Biochemist: A tyrosine at the very end of the target's chain marks this site. The target is UPF0102 protein GCM10007877_21000 from Gammaproteobacteria, and the binder is an antibody Fv, numbered sequentially along each chain.

Target: MFPPFKPSKPQKPSHPSPSKASNSSPSSSGQLAEQAAKVHLESQGLQWVNSNYRCKMGEIDLIMLDGNTLVFVEVRLRKRNHFATALESITPRKQQKIIKAAHRFLSQHPHFQHHNCRFDVIGMDYTSNKPCNIEWITSAFDAY

Starting design: VH: QITLKESGPTLVKPTQTLTLTCTVSGFSLTGAAVHWIRQPPGKALEWLGVIHSSGRKYYNAAFMSRLTITKDNSKNQVVLTMNNMDPVDTATYYCARGKLLITNFAYWGQGTLVTVSS VL: DIQMTQSPSSLSASVGDRVTITCKASQDIDDNLAWYQQKPGKAPKLLIYDATNRITGVPDRFSGSGYGTDFTFTISSLQPEDIATYFCQQNDSGTITFGQGTKLEIK

Predicted starting complex, target first:
């Protein structure tokens, strides 16, 4: 089976959400950041393949297709102190986990085994209610 | 077929600047990182630094004050420059790269021995 | 900086023997460890990556194990062509560190 599958969260009949995104639910902020990244990349001509791929070895926020290149995307939401670029916030250990997860993804999806691969990073800031200042770093770290 | 080959002087005097060139074939420098590693005779390998496909560079802190790595994508060349050479810098110098989704060094040049002596 | 301490520094064994070499990292590196073979006058050859995975074409008598700080490389039945220096390499941090090597000789 080949589900590009993270189950969409079940509809929550009466979850109050807007004010909690900044204080109580990190998944709300993260989900908004990932959705904004997806929309941005689609606006640049990339096709969506999968979101929130997880395996034993690690996880990948977004998987996109840019022509003949499979693009593994890490989405970073900047913290209040703004010290680091999106790339600088990804440790070497995190990079290794992303690479291992990408290797697992290819082993499970044989029709992508001959595509080129690339690792991109999208960073963004908050303003009071939504992500802004999108920074897209292509080929942020190498697959080779 | 992927190849890397080191070239440059084999004898350098103390205080001089070493310049080595890694010429690559079978892949694009816009698609892969290339590393420099050296091995003093009879001793462990030492990682010197890397230039990524993007041109970003990272150096071993022990060498970073005298080390520069550059590249020319159109010439398929990666260049190592090391200032103020000393006899302890005598080593075989290698360039190397990883394999798809395996960043450990699957491809190595043959290496070039650089002797630093008066 | 992550130090890699390899033991023994040299080893003499007979054809057919089981050979074991260890590598200890100064801090937890998960499975971010590789093993190389180097013959005199030649560039290193990558044998094992991610602590346990053989590179395609490497004979199955070569194996690796470990996680965290303690890693083991094994040759299950030593062959004459296995005379070489063997060393580990970590790639967990933003830098790369090699073990000092184990010189393997045939008795």
């Amino acid at each position: 089976m080949f589900p590009p599958f993270k189950p969409s969260k079940p509809q929550k009949p009466s979850h109050p959400s807007p004010s909690k995104a900044s204080n109580s639910s990190p998944s709300s902020s993260g989900q908004l950041a990932e959705q904004a990244a997806k929309v941005h990349l689609e606006s640049q001509g990339l096709q969506w393949v999968n979101s929130n791929y997880r395996c034993k070895m690690g996880e990948i926020d977004l998987i996109m297709l840019d022509g003949n290149t499979l693009v593994f995307v890490e989405v970073r939401l900047r913290k209040r102190n703004h010290f680091a670029t999106a790339l600088e916030s990804i440790t070497p250990r995190k990079q290794q986990k992303i690479i291992k997860a990408a290797h697992r993804f290819l082993s499970q999806h044989p029709h992508f085994q001959h595509h080129n691969c690339r690792f991109d990073v999208i960073g963004m800031d908050y303003t009071s209610n939504k992500p802004c200042n999108i920074e897209w770093i292509t080929s942020a770290f190498d697959a080779y | 077929q992927i190849t890397l080959k080191e070239s440059g002087p084999t004898l350098v005097k103390p205080t001089q600047t070493l310049t080595l060139t890694c010429t690559v074939s079978g892949f694009s420098l816009t698609g892969a990182a290339v590393h420099w590693i050296r091995q003093p005779p009879g001793k462990a390998l030492e990682w010197l630094g890397v230039i990524h496909s993007s041109g970003r560079k990272y150096y071993n802190a022990a060498f970073m004050s005298r080390l520069t790595i550059t590249k020319d994508n159109s010439k398929n060349q990666v260049v190592l420059t090391m200032n103020n050479m000393d006899p302890v810098d005598t080593a075989t110098y290698y360039c190397a790269r990883g394999k798809l989704l395996i960043t450990n060094f699957a491809y190595w040049g043959q290496g070039t021995l650089v002797t630093v002596s008066s | 900086d992550i130090q890699m301490t390899q033991s023994p520094s040299s080893l003499s064994a007979s054809v057919g023997d089981r050979v074991t070499i260890t590598c200890k990292a100064s801090q937890d590196i998960d499975d971010n460890l590789a093993w190389y073979q180097q013959k005199p006058g030649k560039a290193p050859k990558l044998l094992i990556y991610d602590a346990t995975n053989r590179i395609t074409g490497v004979p199955d008598r070569f194996s690796g194990s470990g996680y965290g700080t303690d890693f083991t490389f094994t040759i299950s039945s030593l062959q004459p062509e296995d005379i070489a220096t063997y060393f580990c390499q970590q790639n967990d941090s933003g830098t790369i560190t090699f073990g000092q090597g184990t010189k393997l000789e045939i008795k």

Structural biologist: Every structure and outcome here is computed, not measured. In the starting model, the heavy chain meets that tyrosine, Y144, nearby D142 and a largely hydrophobic patch around I99 and L106. Light-chain aspartates pair with the target's R93 and K100.

Biochemist: What does heavy-chain S54→A do?

Structural biologist: It is predicted to be harmless, and the start remains the running best. Either residue only grazes target S139, so the hydroxyl seems dispensable, although heavy-chain R56 stops resting against target A140.

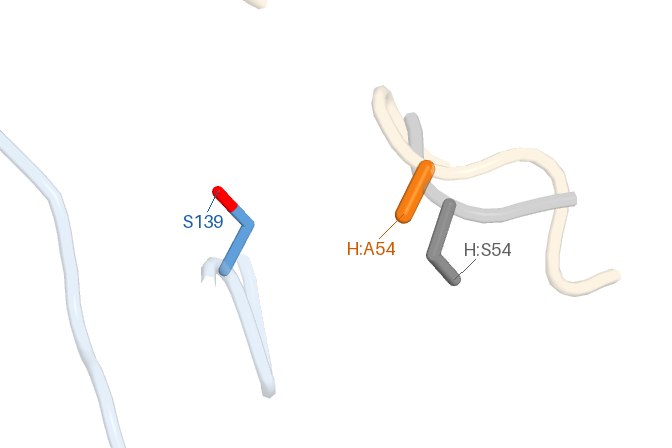
Heavy-chain S54→A beside target S139, with the old side chain gray, the new one orange and the target blue. The close-ups each come from a single predicted structure, whose polar contacts are dashed; a bond that most other predictions lack is treated as absent in the text.

Biochemist: How about heavy-chain R56→K and K99→F with light-chain N32→Q?

Structural biologist: That variant ranks far worse and is dropped. Beforehand, heavy-chain R56 hydrogen-bonds to the target backbone at S139 and A140, light-chain N32 bonds to target K100, and heavy-chain K99 makes little contact. Those bonds may need precise geometry, but the variant cannot be placed reliably, so the cause is unclear.

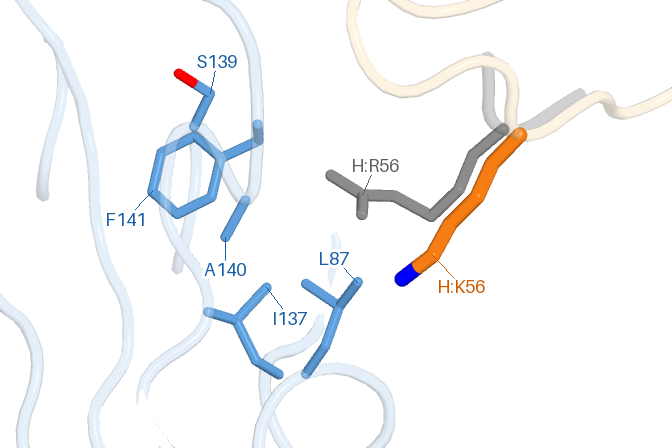
Heavy-chain R56→K, overlaid on the earlier pose, near target L87, S139 and A140.

Biochemist: And heavy-chain L101→F, in CDR-H3?

Structural biologist: This substitution is predicted to strengthen binding and gives a new running best. Leucine sits against target I99, A102, H103, L106 and F119, with a backbone hydrogen bond to A143. Phenylalanine keeps all that and adds packing against C117 and A143, probably filling the hydrophobic patch more fully.

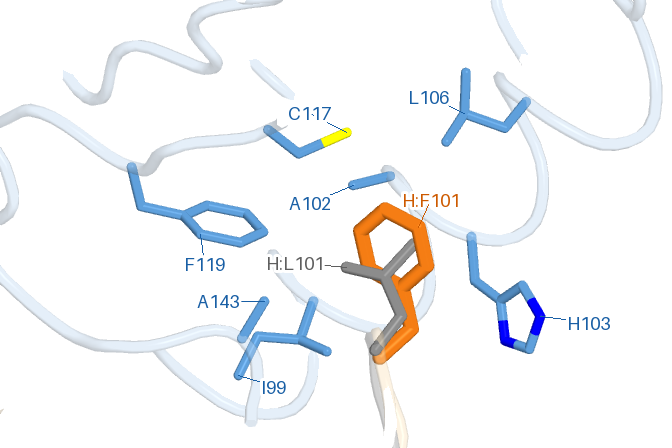
Heavy-chain L101→F among target I99, L106, C117 and F119.

Biochemist: What comes of heavy-chain I102→M and F105→W with light-chain I29→W?

Structural biologist: The result is expected to be a much weaker binder and is set aside. None of the original residues does more than brush the target, and no dependable pose emerges afterward. Bulkier replacements might disturb the antibody's own loops, but the contacts don't explain it.

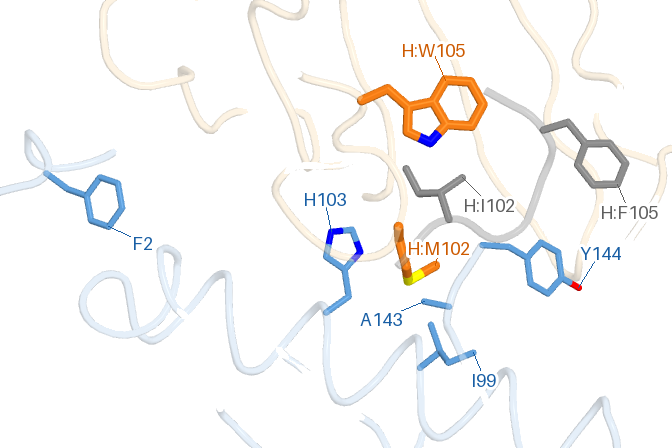
Heavy-chain I102→M and F105→W, with target I99, H103, A143 and Y144.

Biochemist: What about heavy-chain G31→L, in CDR-H1?

Structural biologist: It ranks about the same, so glycine stays. Glycine skims target Y144, and leucine merely skims D142 as well. Elsewhere, heavy-chain I102 settles against target H103 and light-chain D50 against target K100, without evident benefit.

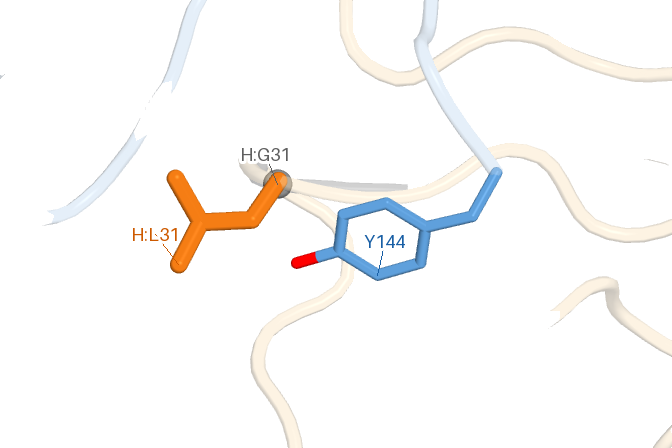
Heavy-chain G31→L near target Y144.

Biochemist: Suppose CDR-H3 takes heavy-chain L100→K?

Structural biologist: That is predicted to be helpful and joins the running best. Lysine preserves leucine's packing against target Y144 and adds hydrogen bonds to the backbone of target Q113 and H115. Its hydrocarbon stem plausibly stands in for leucine while its amine reaches the loop's carbonyls. Heavy-chain I102 also gains a backbone bond with target A143.

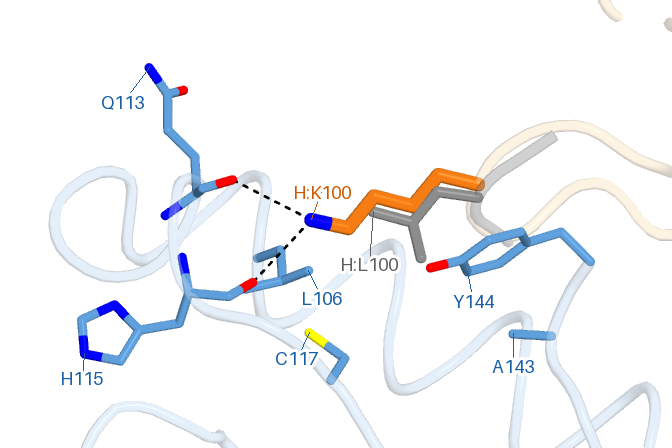
Heavy-chain L100→K with target Q113, H115 and Y144.

Biochemist: How does heavy-chain G31→A fare?

Structural biologist: Predicted binding is essentially unchanged, and alanine isn't kept. Like glycine, it has only glancing contact with target Y144.

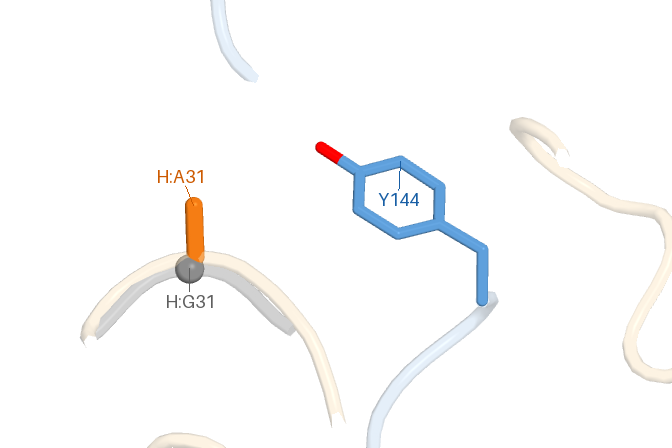
Heavy-chain G31→A near target Y144.

Biochemist: This round combines heavy-chain A33→F with light-chain D50→L and N91→Y. What happens?

Structural biologist: Together they are predicted to impair binding severely, so the running best stands. In it, heavy-chain A33 lies against target D142 and shares a backbone bond with Y144, light-chain D50 meets target K100, and light-chain N91 hydrogen-bonds to target Q96. Larger, greasier side chains may crowd these polar contacts, but without a trustworthy pose that is conjecture.

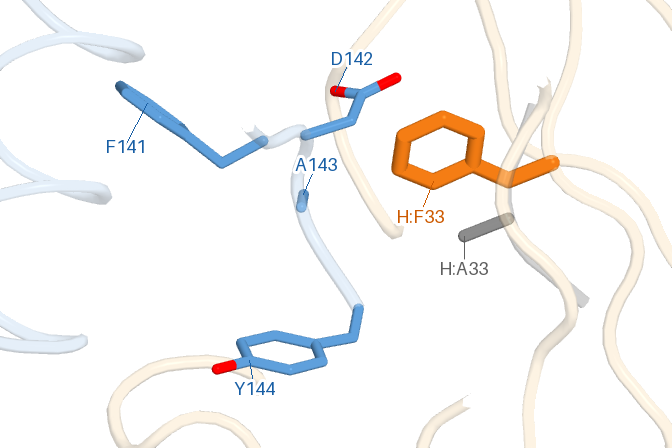
Heavy-chain A33→F beside target F141, D142, A143 and Y144.

Biochemist: And heavy-chain F101→Y?

Structural biologist: Tyrosine ranks worse and is not adopted. It retains most of phenylalanine's contacts but loses target F72. Its hydroxyl may be costly to bury in such nonpolar surroundings.

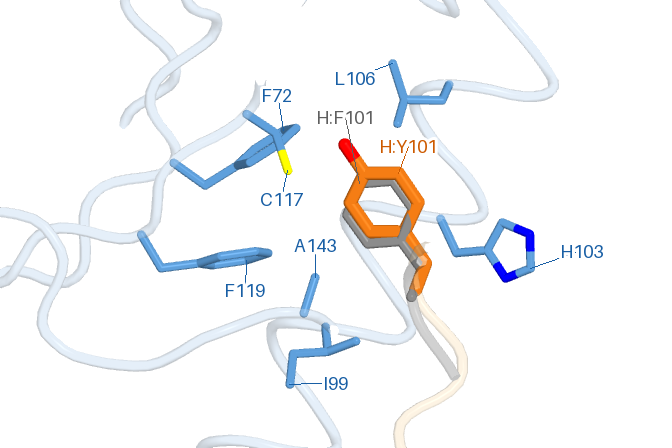
Heavy-chain F101→Y among target F72, I99, L106 and F119.

Biochemist: What of heavy-chain A32→F with light-chain N32→S and Y49→S?

Structural biologist: The set is predicted to be very harmful and is discarded. Heavy-chain position 32 loses its packing against target Y144. Light-chain S32, perhaps too short, gives up asparagine's contact with target Q96 and hydrogen bond to target K100, while framework position 49 loses a faint touch on target H103. The pose shifts too, rearranging contacts around target D142, and no single substitution can be blamed.

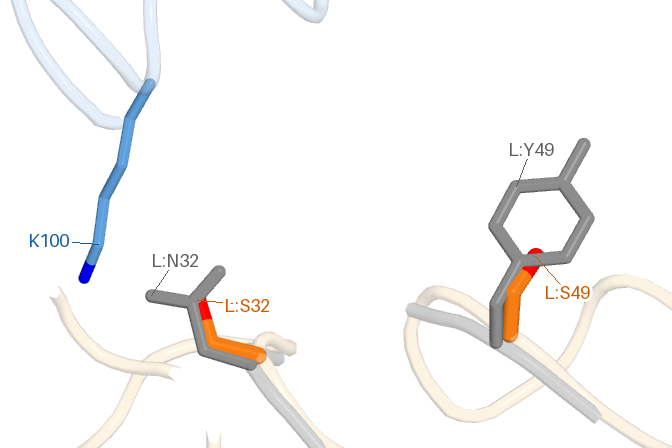
Light-chain N32→S and Y49→S with target K100, the earlier binder overlaid on the new pose.

Biochemist: How do heavy-chain Y58→E and F101→L do with light-chain G94→I?

Structural biologist: They are predicted to improve binding, and all three carry forward. In CDR-L3, isoleucine packs against target P92, which glycine hardly reaches. Heavy-chain position 58 loses a marginal contact with target L87. Heavy-chain L101 holds the hydrophobic patch but gives up packing against target F72, C117 and A143, and some other heavy-chain contacts with A143 and Y144 lapse. Since phenylalanine outranks leucine as a lone substitution, the new proline contact may compensate, though nothing isolates it.

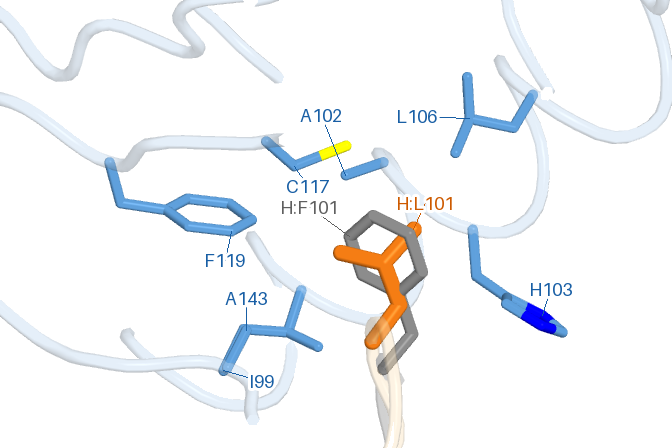
Heavy-chain F101→L among target I99, H103, L106 and F119.

Biochemist: What follows from heavy-chain R56→G and G98→E with light-chain S93→T?

Structural biologist: They are predicted to weaken binding greatly, and none is kept. Glycine forfeits arginine's packing against target L87 and its hydrogen bond to the A140 backbone. Light-chain position 93 loses its slight touch on target P92, and light-chain N91 its bond to target Q96. New packing, including heavy-chain E98 against target Y144, evidently falls short. Losing arginine is a plausible cause, but it never changes alone.

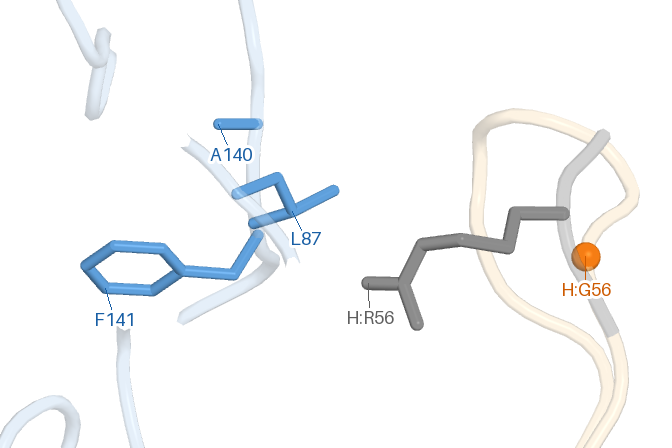
Heavy-chain R56→G near target L87, A140 and F141.

Biochemist: What does heavy-chain S54→A do in this background?

Structural biologist: It ranks level with the running best, so serine remains. Both side chains again sit at the fringe of target S139.

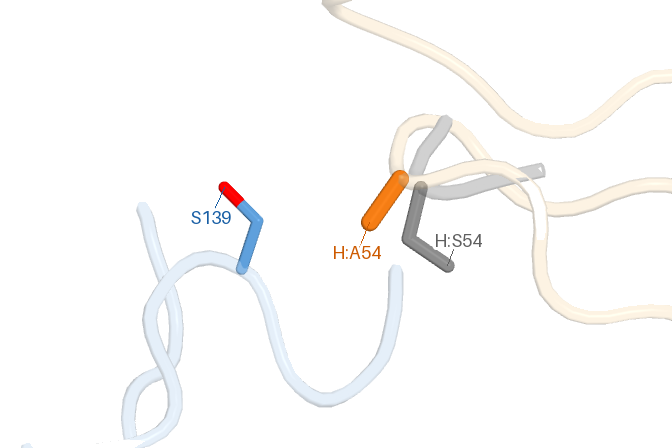
Heavy-chain S54→A beside target S139.

Biochemist: And heavy-chain G31→E?

Structural biologist: It is predicted to be neutral and is left out. Glutamate adds only a faint contact with target D142 to glycine's with Y144. The position seems too peripheral for charge to matter much.

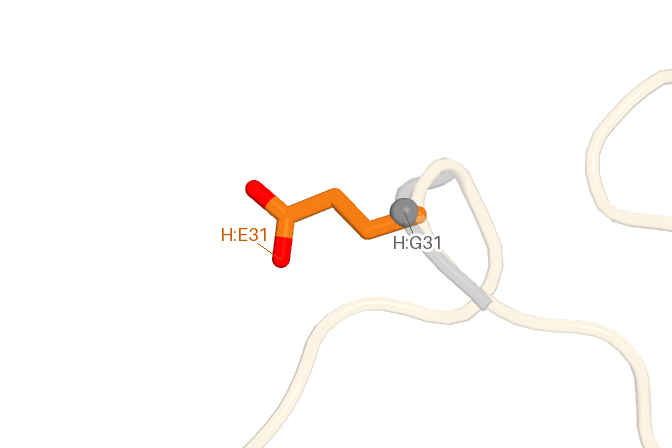
Heavy-chain G31→E, with no target residue close enough to be drawn.

Biochemist: Which design is best overall?

Structural biologist: The one from round eleven, which ranks far better than the start and has a confidently predicted interface. It carries heavy-chain Y58→E and L100→K and light-chain G94→I, with heavy-chain position 101 back at leucine.

Final design: VH: QITLKESGPTLVKPTQTLTLTCTVSGFSLTGAAVHWIRQPPGKALEWLGVIHSSGRKEYNAAFMSRLTITKDNSKNQVVLTMNNMDPVDTATYYCARGKKLITNFAYWGQGTLVTVSS VL: DIQMTQSPSSLSASVGDRVTITCKASQDIDDNLAWYQQKPGKAPKLLIYDATNRITGVPDRFSGSGYGTDFTFTISSLQPEDIATYFCQQNDSITITFGQGTKLEIK

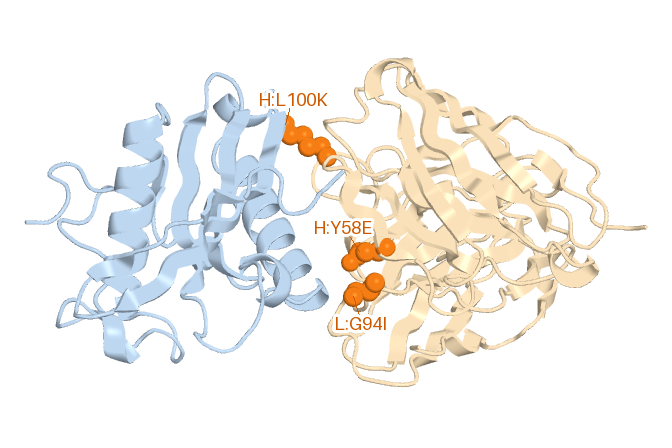
The whole final complex, with the target pale blue, the binder pale orange and side chains that differ from the start as orange spheres.

Biochemist: So what does this target want from a binder?

Structural biologist: The predictions favor leucine or phenylalanine at heavy-chain 101 for the hydrophobic patch, and lysine at heavy-chain 100 to lie against target Y144 while bonding to the loop backbone. With less direct support, they favor light-chain I94 against target P92 and heavy-chain R56 across target L87 and A140.

Around these, the best model has heavy-chain H52 and S53 hydrogen-bonding to target D142, light-chain D30, D31 and D92 pairing with the target's basic R93 and K100, and light-chain N32 and N91 bonding to target K100 and Q96. Heavy-chain 31 and 54 tolerate the replacements tried. The predictions disfavor tyrosine at heavy-chain 101, along with combinations that replace heavy-chain R56 or those light-chain asparagines, or that put large aromatics at heavy-chain 32, 33 or 105 or light-chain 29.